Client: The target is adenine phosphoribosyltransferase from Helicobacter pylori: MNETLKEELLQSIREVKDYPKKGILFKDITTLLNYPKLFNKLIDTLKKRYLALNIDFIVGIEARGFILGSALAYALGVGFVPVRKKGKLPAHTLSQSYSLEYGSDSIEIHSDAFRGIKGVRVVLIDDLLATGGTALASLELIKALQAECIEACFLIGLKELPGIQLLEERVKTFCLLEC

The starting design is a 69-residue minibinder: HNIRYKVHVTQWRDKRGRIRYVVEVEMTDDDGDSDIGIGKVTSSFDEALRIARRLSRDFGDVPIFFHRL

Predicted structure:
């Protein structure tokens, strides 16, 4: 992907300062998603990256990883598999915690997410890689289903935060944009 | 209708071996869809805790979670 496209994508992402309270920066990707030319270029870029890698499924983390992940899965002609907060998926699931202190959160994947097939090749996708907790927990779920995560893919990686470093220790990690 | 908030403080050791902290706010709607807002990155635990406690109060004494990577 050339530097001009990266700059266009970065400029399309709305940064909301002091939202919801003072001192917080929120990155809003809806202004990229609703821009047809850029959204198409984004998905085409990811398609070109993965088309030759024999990917069987795209695994998307709720909620914006569902948007990017389902679009990519369609573009590649492969299946889409969601990862959600505990209690949000019906039927039988596997759970993994990603909090270390009181009130830990859990995420889940369907126990039949890969149709009972072991050794499938998957890409994990989400919009933002910050501290990496949700992504790391998702990797554990994929491993528990005896699947191979070929790459963890993110629209935006935050260079000041530990997520990129932590994921790189476990899986090849691709951030389309680094801020 | 309602947004539930959680405050997260994450500790890690950077590439140079220094201890770092980041304060984040997790926002979850009634449907369970979550977003995260990024707050201050600092090397000071006391500063991270002050920010986290302020955010917790600002959202109505919401829980603070600590993560060590």
């Amino acid at each position: 992907m050339n530097e001009t496209l990266k700059e266009e994508l970065l400029q399309s992402i709305r940064e909301v300062k002091d939202y919801p309270k003072k001192g917080i920066l929120f990155k809003d990707i809806t202004t990229l998603l609703n821009y047809p030319k850029l959204f198409n270029k984004l998905i085409d870029t990811l398609k070109k990256r993965y088309l030759a890698l024999n990917i069987d499924f795209i695994v998307g983390i709720e909620a914006r990883g569902f948007i990017l992940g389902s679009a990519l899965a369609y573009a590649l002609g492969v299946g889409f598999v969601p990862v959600r907060k505990k209690g949000k998926l019906p039927a039988h699931t596997l759970s993994q915690s990603y909090s270390l202190e009181y009130g830990s959160d859990s995420i889940e994947i369907h126990s039949d997410a890969f149709r009972g097939i072991k050794g499938v090749r998957v890409v994990l996708i989400d919009d933002l890689l910050a501290t990496g907790g949700t992504a790391l927990a998702s990797l554990e779920l994929i491993k528990a289903l005896q699947a191979e995560c070929i790459e963890a893919c993110f629209l935006i990686g935050l260079k000041e935060l530990p997520g990129i470093q932590l994921l790189e220790e476990r899986v090849k990690t691709f951030c389309l944009l680094e801020c | 209708h309602n947004i539930r908030y959680k405050v997260h403080v994450t500790q890690w050791r950077d590439k140079r071996g220094r201890i770092r902290y980041v304060v984040e706010v997790e926002m979850t709607d009634d449907d369970g869809d979550s977003d995260i807002g990024i707050g201050k990155v600092t090397s000071s635990f006391d500063e991270a805790l002050r920010i986290a406690r302020r955010l917790s109060r600002d959202f109505g004494d919401v829980p603070i979670f600590f993560h060590r990577l």

How does it sit on the target?

Consultant: All structures and outcomes here are computed, with no experiment behind them. In the binder's third strand, I38 forms a backbone hydrogen bond with target L25, while binder D33 and D35 form salt bridges with target R84 and R64. The binder's helix lies against the target loop from P20 to I24. Binder W12, V22 and I38 gather around target L161.

Client: Rate L to V at binder position 55: helps, hurts, or neutral?

Consultant: Neutral, by prediction. In the helix, L55 rests against target I24, while the shorter valine has no lasting target contact. Elsewhere, binder E24 gains a hydrogen bond to target T131. The leucine contact seems dispensable, but the starting design stays.

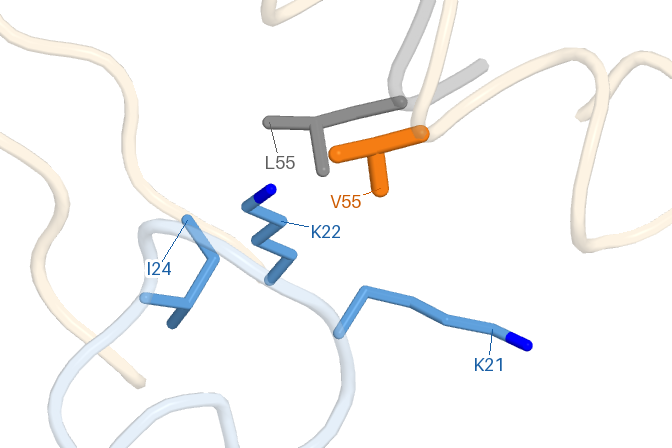
L to V at position 55 near target K21, K22 and I24, with the old side chain gray, the new one orange and target residues blue. In every panel, a dashed line is a polar contact in that particular model; the text counts only contacts that most of the models share.

Client: Weaker or stronger: the binder with V to K at position 22?

Consultant: Far weaker, in the prediction. V22, on the second strand, touches target L161. With lysine, the binder cannot be placed reliably, so there are no new contacts to interpret. A long, charged side chain probably suits this nonpolar patch poorly. Valine stays.

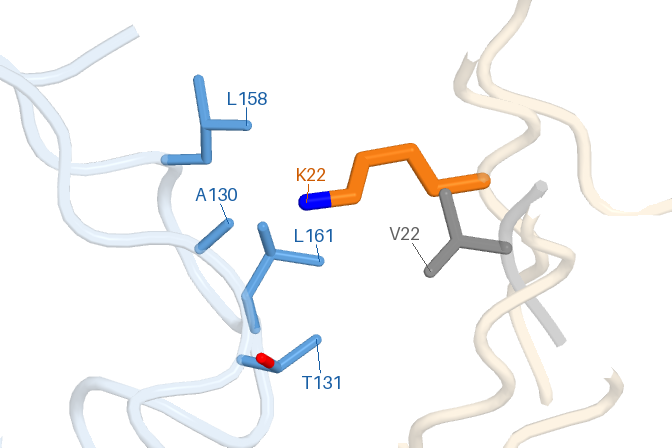
V to K at position 22, with target A130, T131, L158 and L161.

Client: Is the interaction likely to be reinforced by E to M at position 24?

Consultant: Yes, it is predicted to be reinforced. The second-strand glutamate only grazes target A130 and T131, whereas methionine settles against T131. Binder G32 also gains a backbone hydrogen bond, and D33 a salt bridge, both with target K88. A flexible, uncharged side chain may be easier to bury here than a carboxylate. This becomes the best design so far.

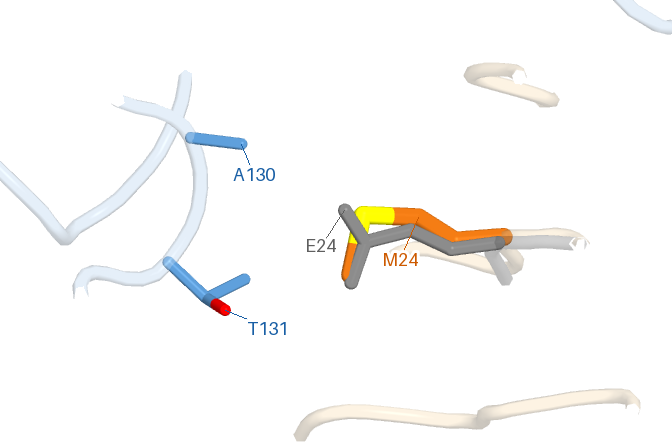
E to M at position 24, with target A130 and T131.

Client: Would I to V at position 38, with L to V at position 55, disrupt binding?

Consultant: Yes, predicted binding is weakened. V38 keeps the backbone bond to target L25 and the contact with L158, but loses L161. V55 loses target I24, although binder V25 picks up target P20. Position 55 tolerates valine alone, so the cost may come from position 38 or from shortening both together. Neither is kept.

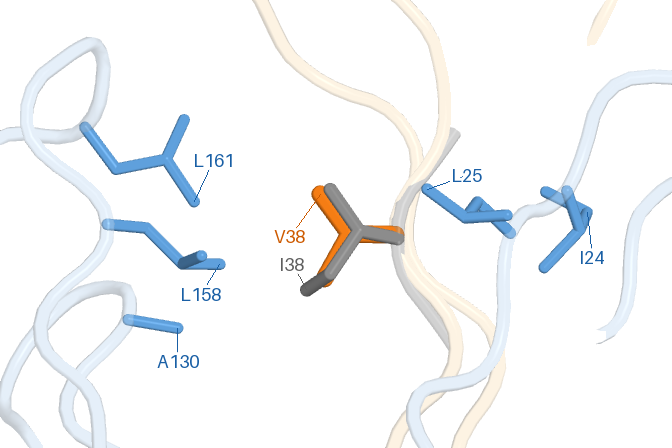
I to V at position 38, with target L25, L158 and L161.

Client: Tell me whether the design with I to L at position 51 and D to E at position 58 gains or loses affinity.

Consultant: It gains predicted affinity. Both sit in the helix. I51 has no lasting target contact, and leucine just brushes target K22 and G23. E58 lies against target K21, as the aspartate does. Binder V25 gains target P20, and binder L55 gains target K21. The fit against this loop may be closer, though neither substitution can be credited alone. Both are carried forward.

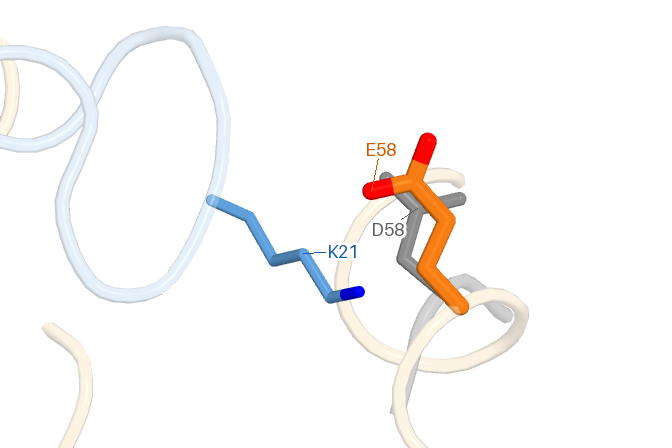
D to E at position 58, with target K21.

Client: Do E to Q at position 26 and I to V at position 38 leave affinity intact?

Consultant: Yes, modelled affinity is intact. On the second strand, Q26 gives up a salt bridge with target K85 but also removes a negative charge near target D105, effects that may cancel. Position 38 keeps its backbone bond and trades target L158, its packing partner in the best design so far, for L161. Binder G32 loses its bond to target K88. The pair is not adopted.

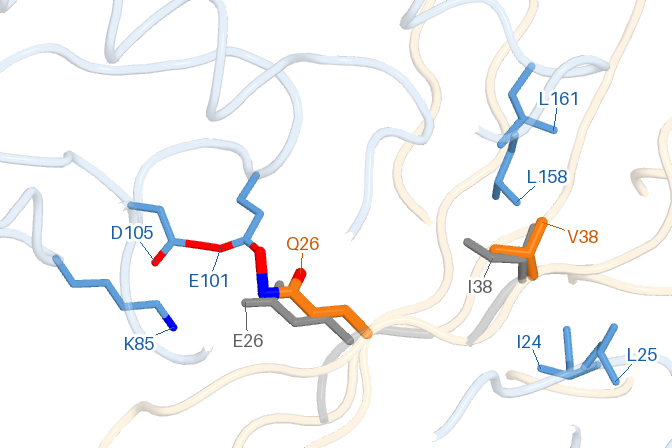
I to V at position 38 and E to Q at position 26, with target L25, K85, D105, L158 and L161.

Client: Rate D to N at position 33 with K to P at position 40: helps, hurts, or neutral?

Consultant: Neutral, as computed. D33 forms salt bridges with target R84 and K88 but sits near the like-charged E62. Asparagine still touches target A63 and hydrogen-bonds to R84, so reduced repulsion may offset the lost attraction. Binder D31 gains a backbone bond to target R84, while binder G32 and L69 each lose a contact. Loop position 40 only skims target G23 either way. Neither is kept.

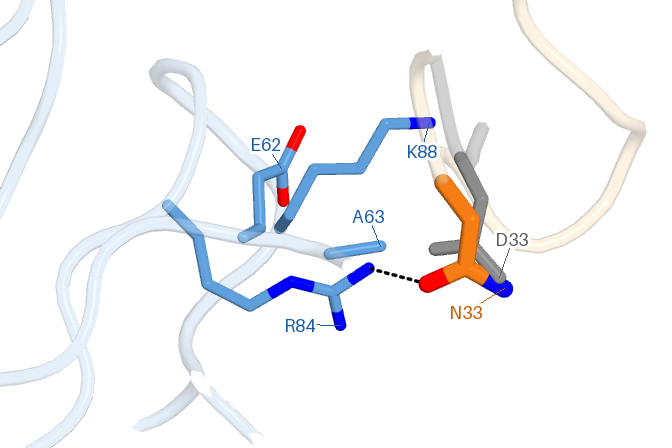
D to N at position 33, with target E62, A63, R84 and K88.

Client: Weaker or stronger: G to A at position 37 with I to V at position 38?

Consultant: Weaker, by prediction. The third-strand glycine hardly meets the target, while alanine presses on target I24 and F26. V38 retains target L25 and L158, but binder V25, G32 and L69 lose contacts with target P20, K88 and L100, respectively. The added methyl may nudge the binder out of place, though this pair does not isolate it. The best design so far stands.

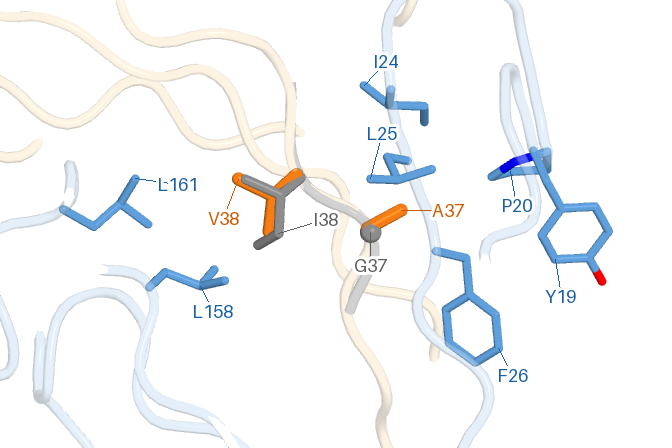
I to V at position 38 and G to A at position 37, with target I24, L25, F26 and L158.

Client: On the best design so far, is the interaction likely to be reinforced by L to V at position 55?

Consultant: No, it is expected to be left as is. Leucine now touches target K21 and I24, and valine keeps only K21. Reaching I24 from here again seems to matter little. Leucine stays.

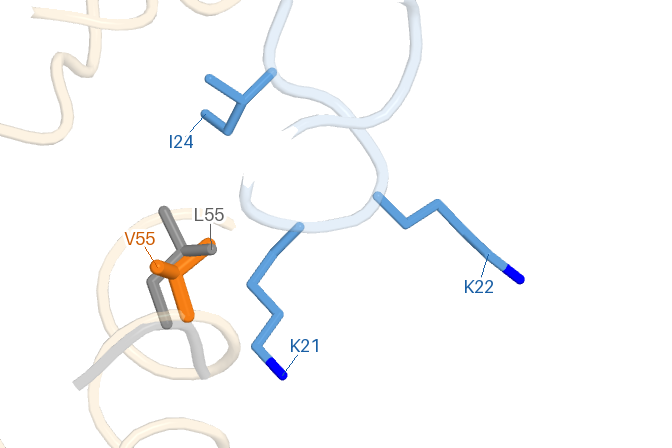
L to V at position 55, with target K21, K22 and I24.

Client: Would Y to A at position 5, with L to P at position 69, disrupt binding?

Consultant: Yes, predicted binding is severely disrupted. On the first strand, alanine loses the tyrosine's contact with target P20, which binder V25 also loses. At the binder's end, proline touches target L166 instead of L100 and P162. Aromatic rings often stack well on proline, so removing Y5 may be costly, but either substitution could be responsible. Both are dropped.

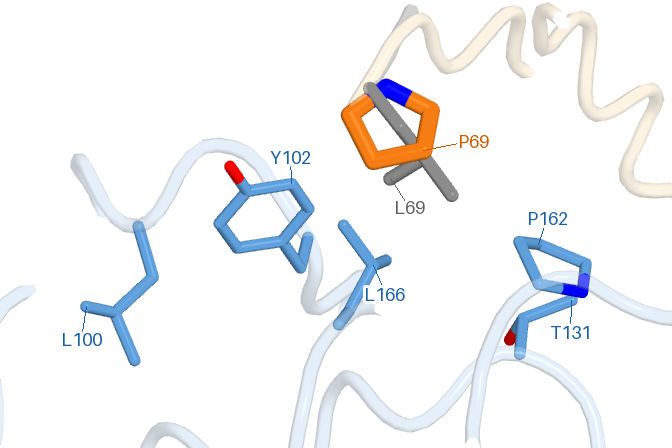
L to P at position 69, with target L100, P162 and L166.

Client: Tell me whether D to N at position 33 with G to A at position 37 gains or loses affinity.

Consultant: It loses predicted affinity. N33 keeps target A63 but has no salt bridges, and A37 again meets target I24 and F26. Binder Y5 and V25 come off target P20, and binder G32 off target K88, although binder D31 gains a backbone bond to target R84. Both designs with A37 fare worse, which suggests that glycine fits better without proving it. Neither substitution is kept.

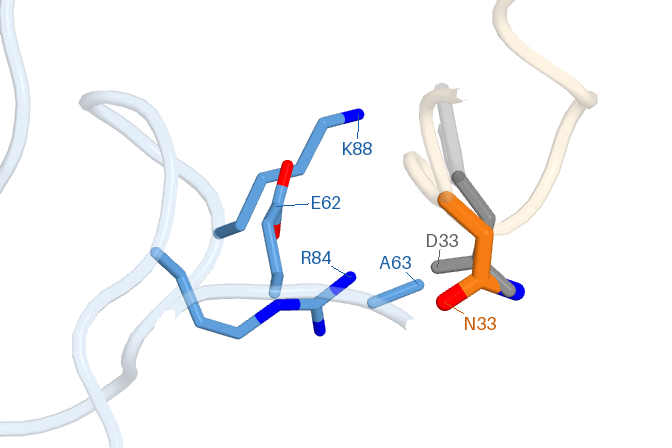
D to N at position 33, with target E62, A63, R84 and K88.

Client: Do L to V at position 55 and P to E at position 63 leave affinity intact?

Consultant: Yes, computed affinity is intact. V55 again holds target K21 and lets go of I24. Loop position 63 makes no sustained target contact with either residue, and binder L69 loses target L100 without evident cost. The best design so far is unchanged.

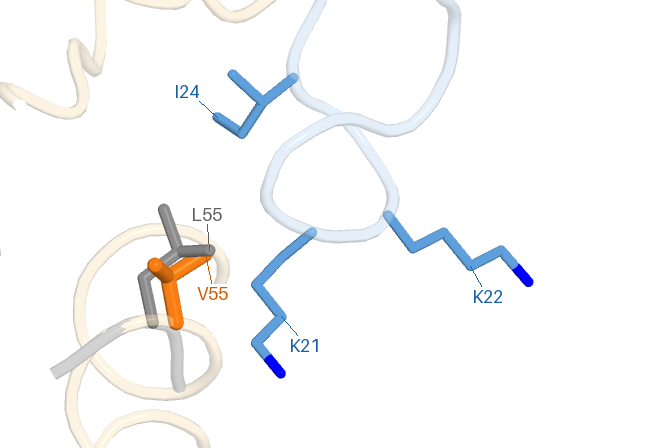
L to V at position 55, with target K21, K22 and I24.

Client: Rate E to Q at position 26 on its own: helps, hurts, or neutral?

Consultant: Neutral, in the prediction. Glutamate attracts target K85 but sits near the negative D105. Glutamine drops the salt bridge and hydrogen-bonds to D105 instead. Between opposite charges, an acid and an amide appear to be an even trade. E26 stays.

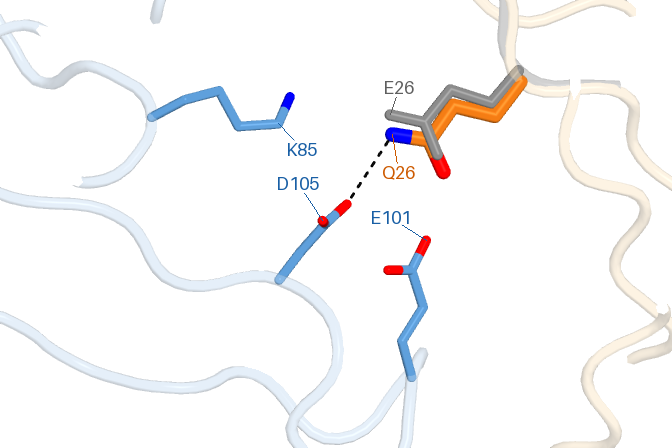
E to Q at position 26, with target K85, E101 and D105.

Client: Weaker or stronger: the binder with I to G at position 38?

Consultant: Far weaker, as modelled. The backbone bond to target L25 survives, but the contact with L158 goes. Binder M24 also loses target T131, and binder D33 its salt bridge with target K88. Backbone pairing alone seems insufficient: a branched side chain probably both covers the nonpolar surface and steadies the strand. Isoleucine stays.

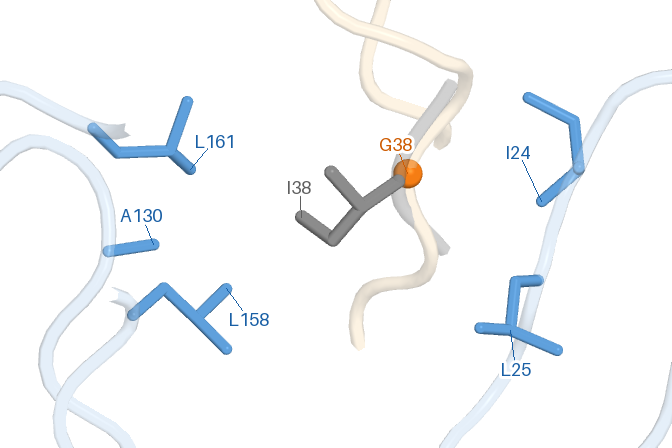
I to G at position 38, with target L25, L158 and L161.

Client: Is the interaction likely to be reinforced by I to M at position 3 with F to L at position 59?

Consultant: Yes, reinforcement is predicted. Loop position 3 has no lasting target contact before or after. In the helix, L59 touches target P20 and K21, just as phenylalanine does, while binder M27 gains target Y19. The smaller leucine may let that target loop settle, but the contacts explain little and the substitutions are not separated. Both enter the best design so far.

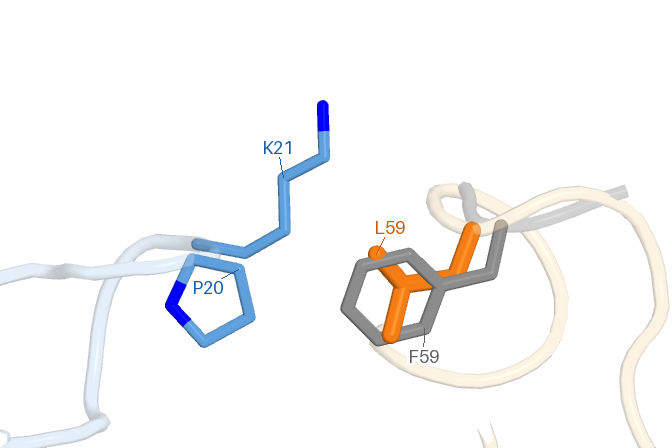
F to L at position 59, with target P20 and K21.

Client: Would D to E at position 31 disrupt binding?

Consultant: No, predicted binding looks undisturbed. This loop aspartate has a backbone hydrogen bond with target K88, whereas glutamate only brushes R84 and K88. That bond appears dispensable, but with nothing gained, D31 stays.

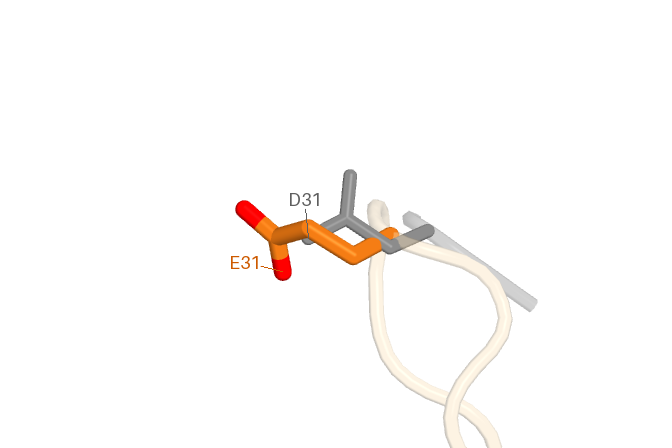
D to E at position 31, with no target residue close enough to be drawn.

Client: Tell me whether E to F at position 58 with R to K at position 68 gains or loses affinity.

Consultant: It loses a great deal of predicted affinity. F58 still touches target K21, and on the fourth strand K68 gains a backbone bond to target E101, where arginine has no lasting contact. However, binder R54 loses its hydrogen bond and packing with target K22, and binder Y5 loses target P20. A bulky ring replacing an acid may unsettle the helix beside these lysines, though position 68 could contribute. Both are dropped.

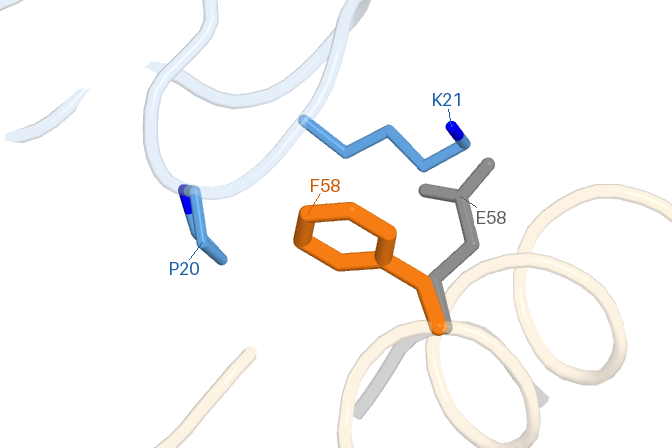
E to F at position 58, with target P20 and K21.

Client: Do M to T at position 24 and V to F at position 25 leave affinity intact?

Consultant: No, predicted affinity drops sharply. The shorter T24 loses target T131. Next to it, F25 keeps target P20 but loses I24. Binder Y5, M27 and D31 lose target P20, Y19 and K88, respectively, although binder I38 gains target L161. Lost reach at position 24, crowding at position 25, or both could explain it. Neither is kept.

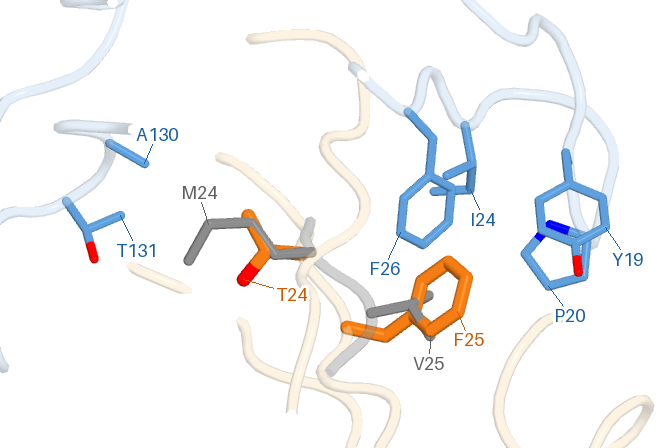
V to F at position 25 and M to T at position 24, with target Y19, P20, I24 and T131.

Client: Which design is best overall?

Consultant: The one combining I to M at position 3, E to M at position 24, I to L at position 51, D to E at position 58 and F to L at position 59. Its predicted binding is far better than the starting design's, and its interface is modelled with confidence.

Its sequence is: HNMRYKVHVTQWRDKRGRIRYVVMVEMTDDDGDSDIGIGKVTSSFDEALRLARRLSRELGDVPIFFHRL

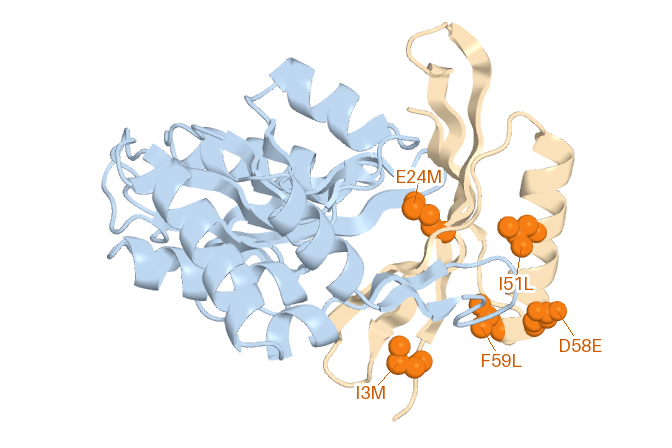
The whole final complex, with the target pale blue, the binder pale orange and side chains that differ from the start as orange spheres.

Client: What does this target want from a binder?

Consultant: The predictions favor a strand paired with target L25, backed by nonpolar side chains. That means a branched residue such as isoleucine at binder position 38 against target L158, valine at 22 against target L161, and methionine at 24 against target T131.

Along the target's Y19 to I24 loop, the favored design uses binder Y5, V25, M27, R54, E58 and L59, mixing nonpolar packing with polar residues beside the lysines, though their individual shares are unknown. Binder D33 and D35 meet the target's arginines. There is latitude for an amide at binder position 26 and possibly 33, glutamate at 31, and valine at 55.

The predictions most clearly disfavor lysine at binder position 22 and glycine at 38. From paired substitutions only, they also caution against alanine at 37, phenylalanine at 25 or 58, threonine at 24, alanine at 5 and proline at 69. They favor side chains that fit while preserving the surrounding interface, since a new local contact can come with losses elsewhere.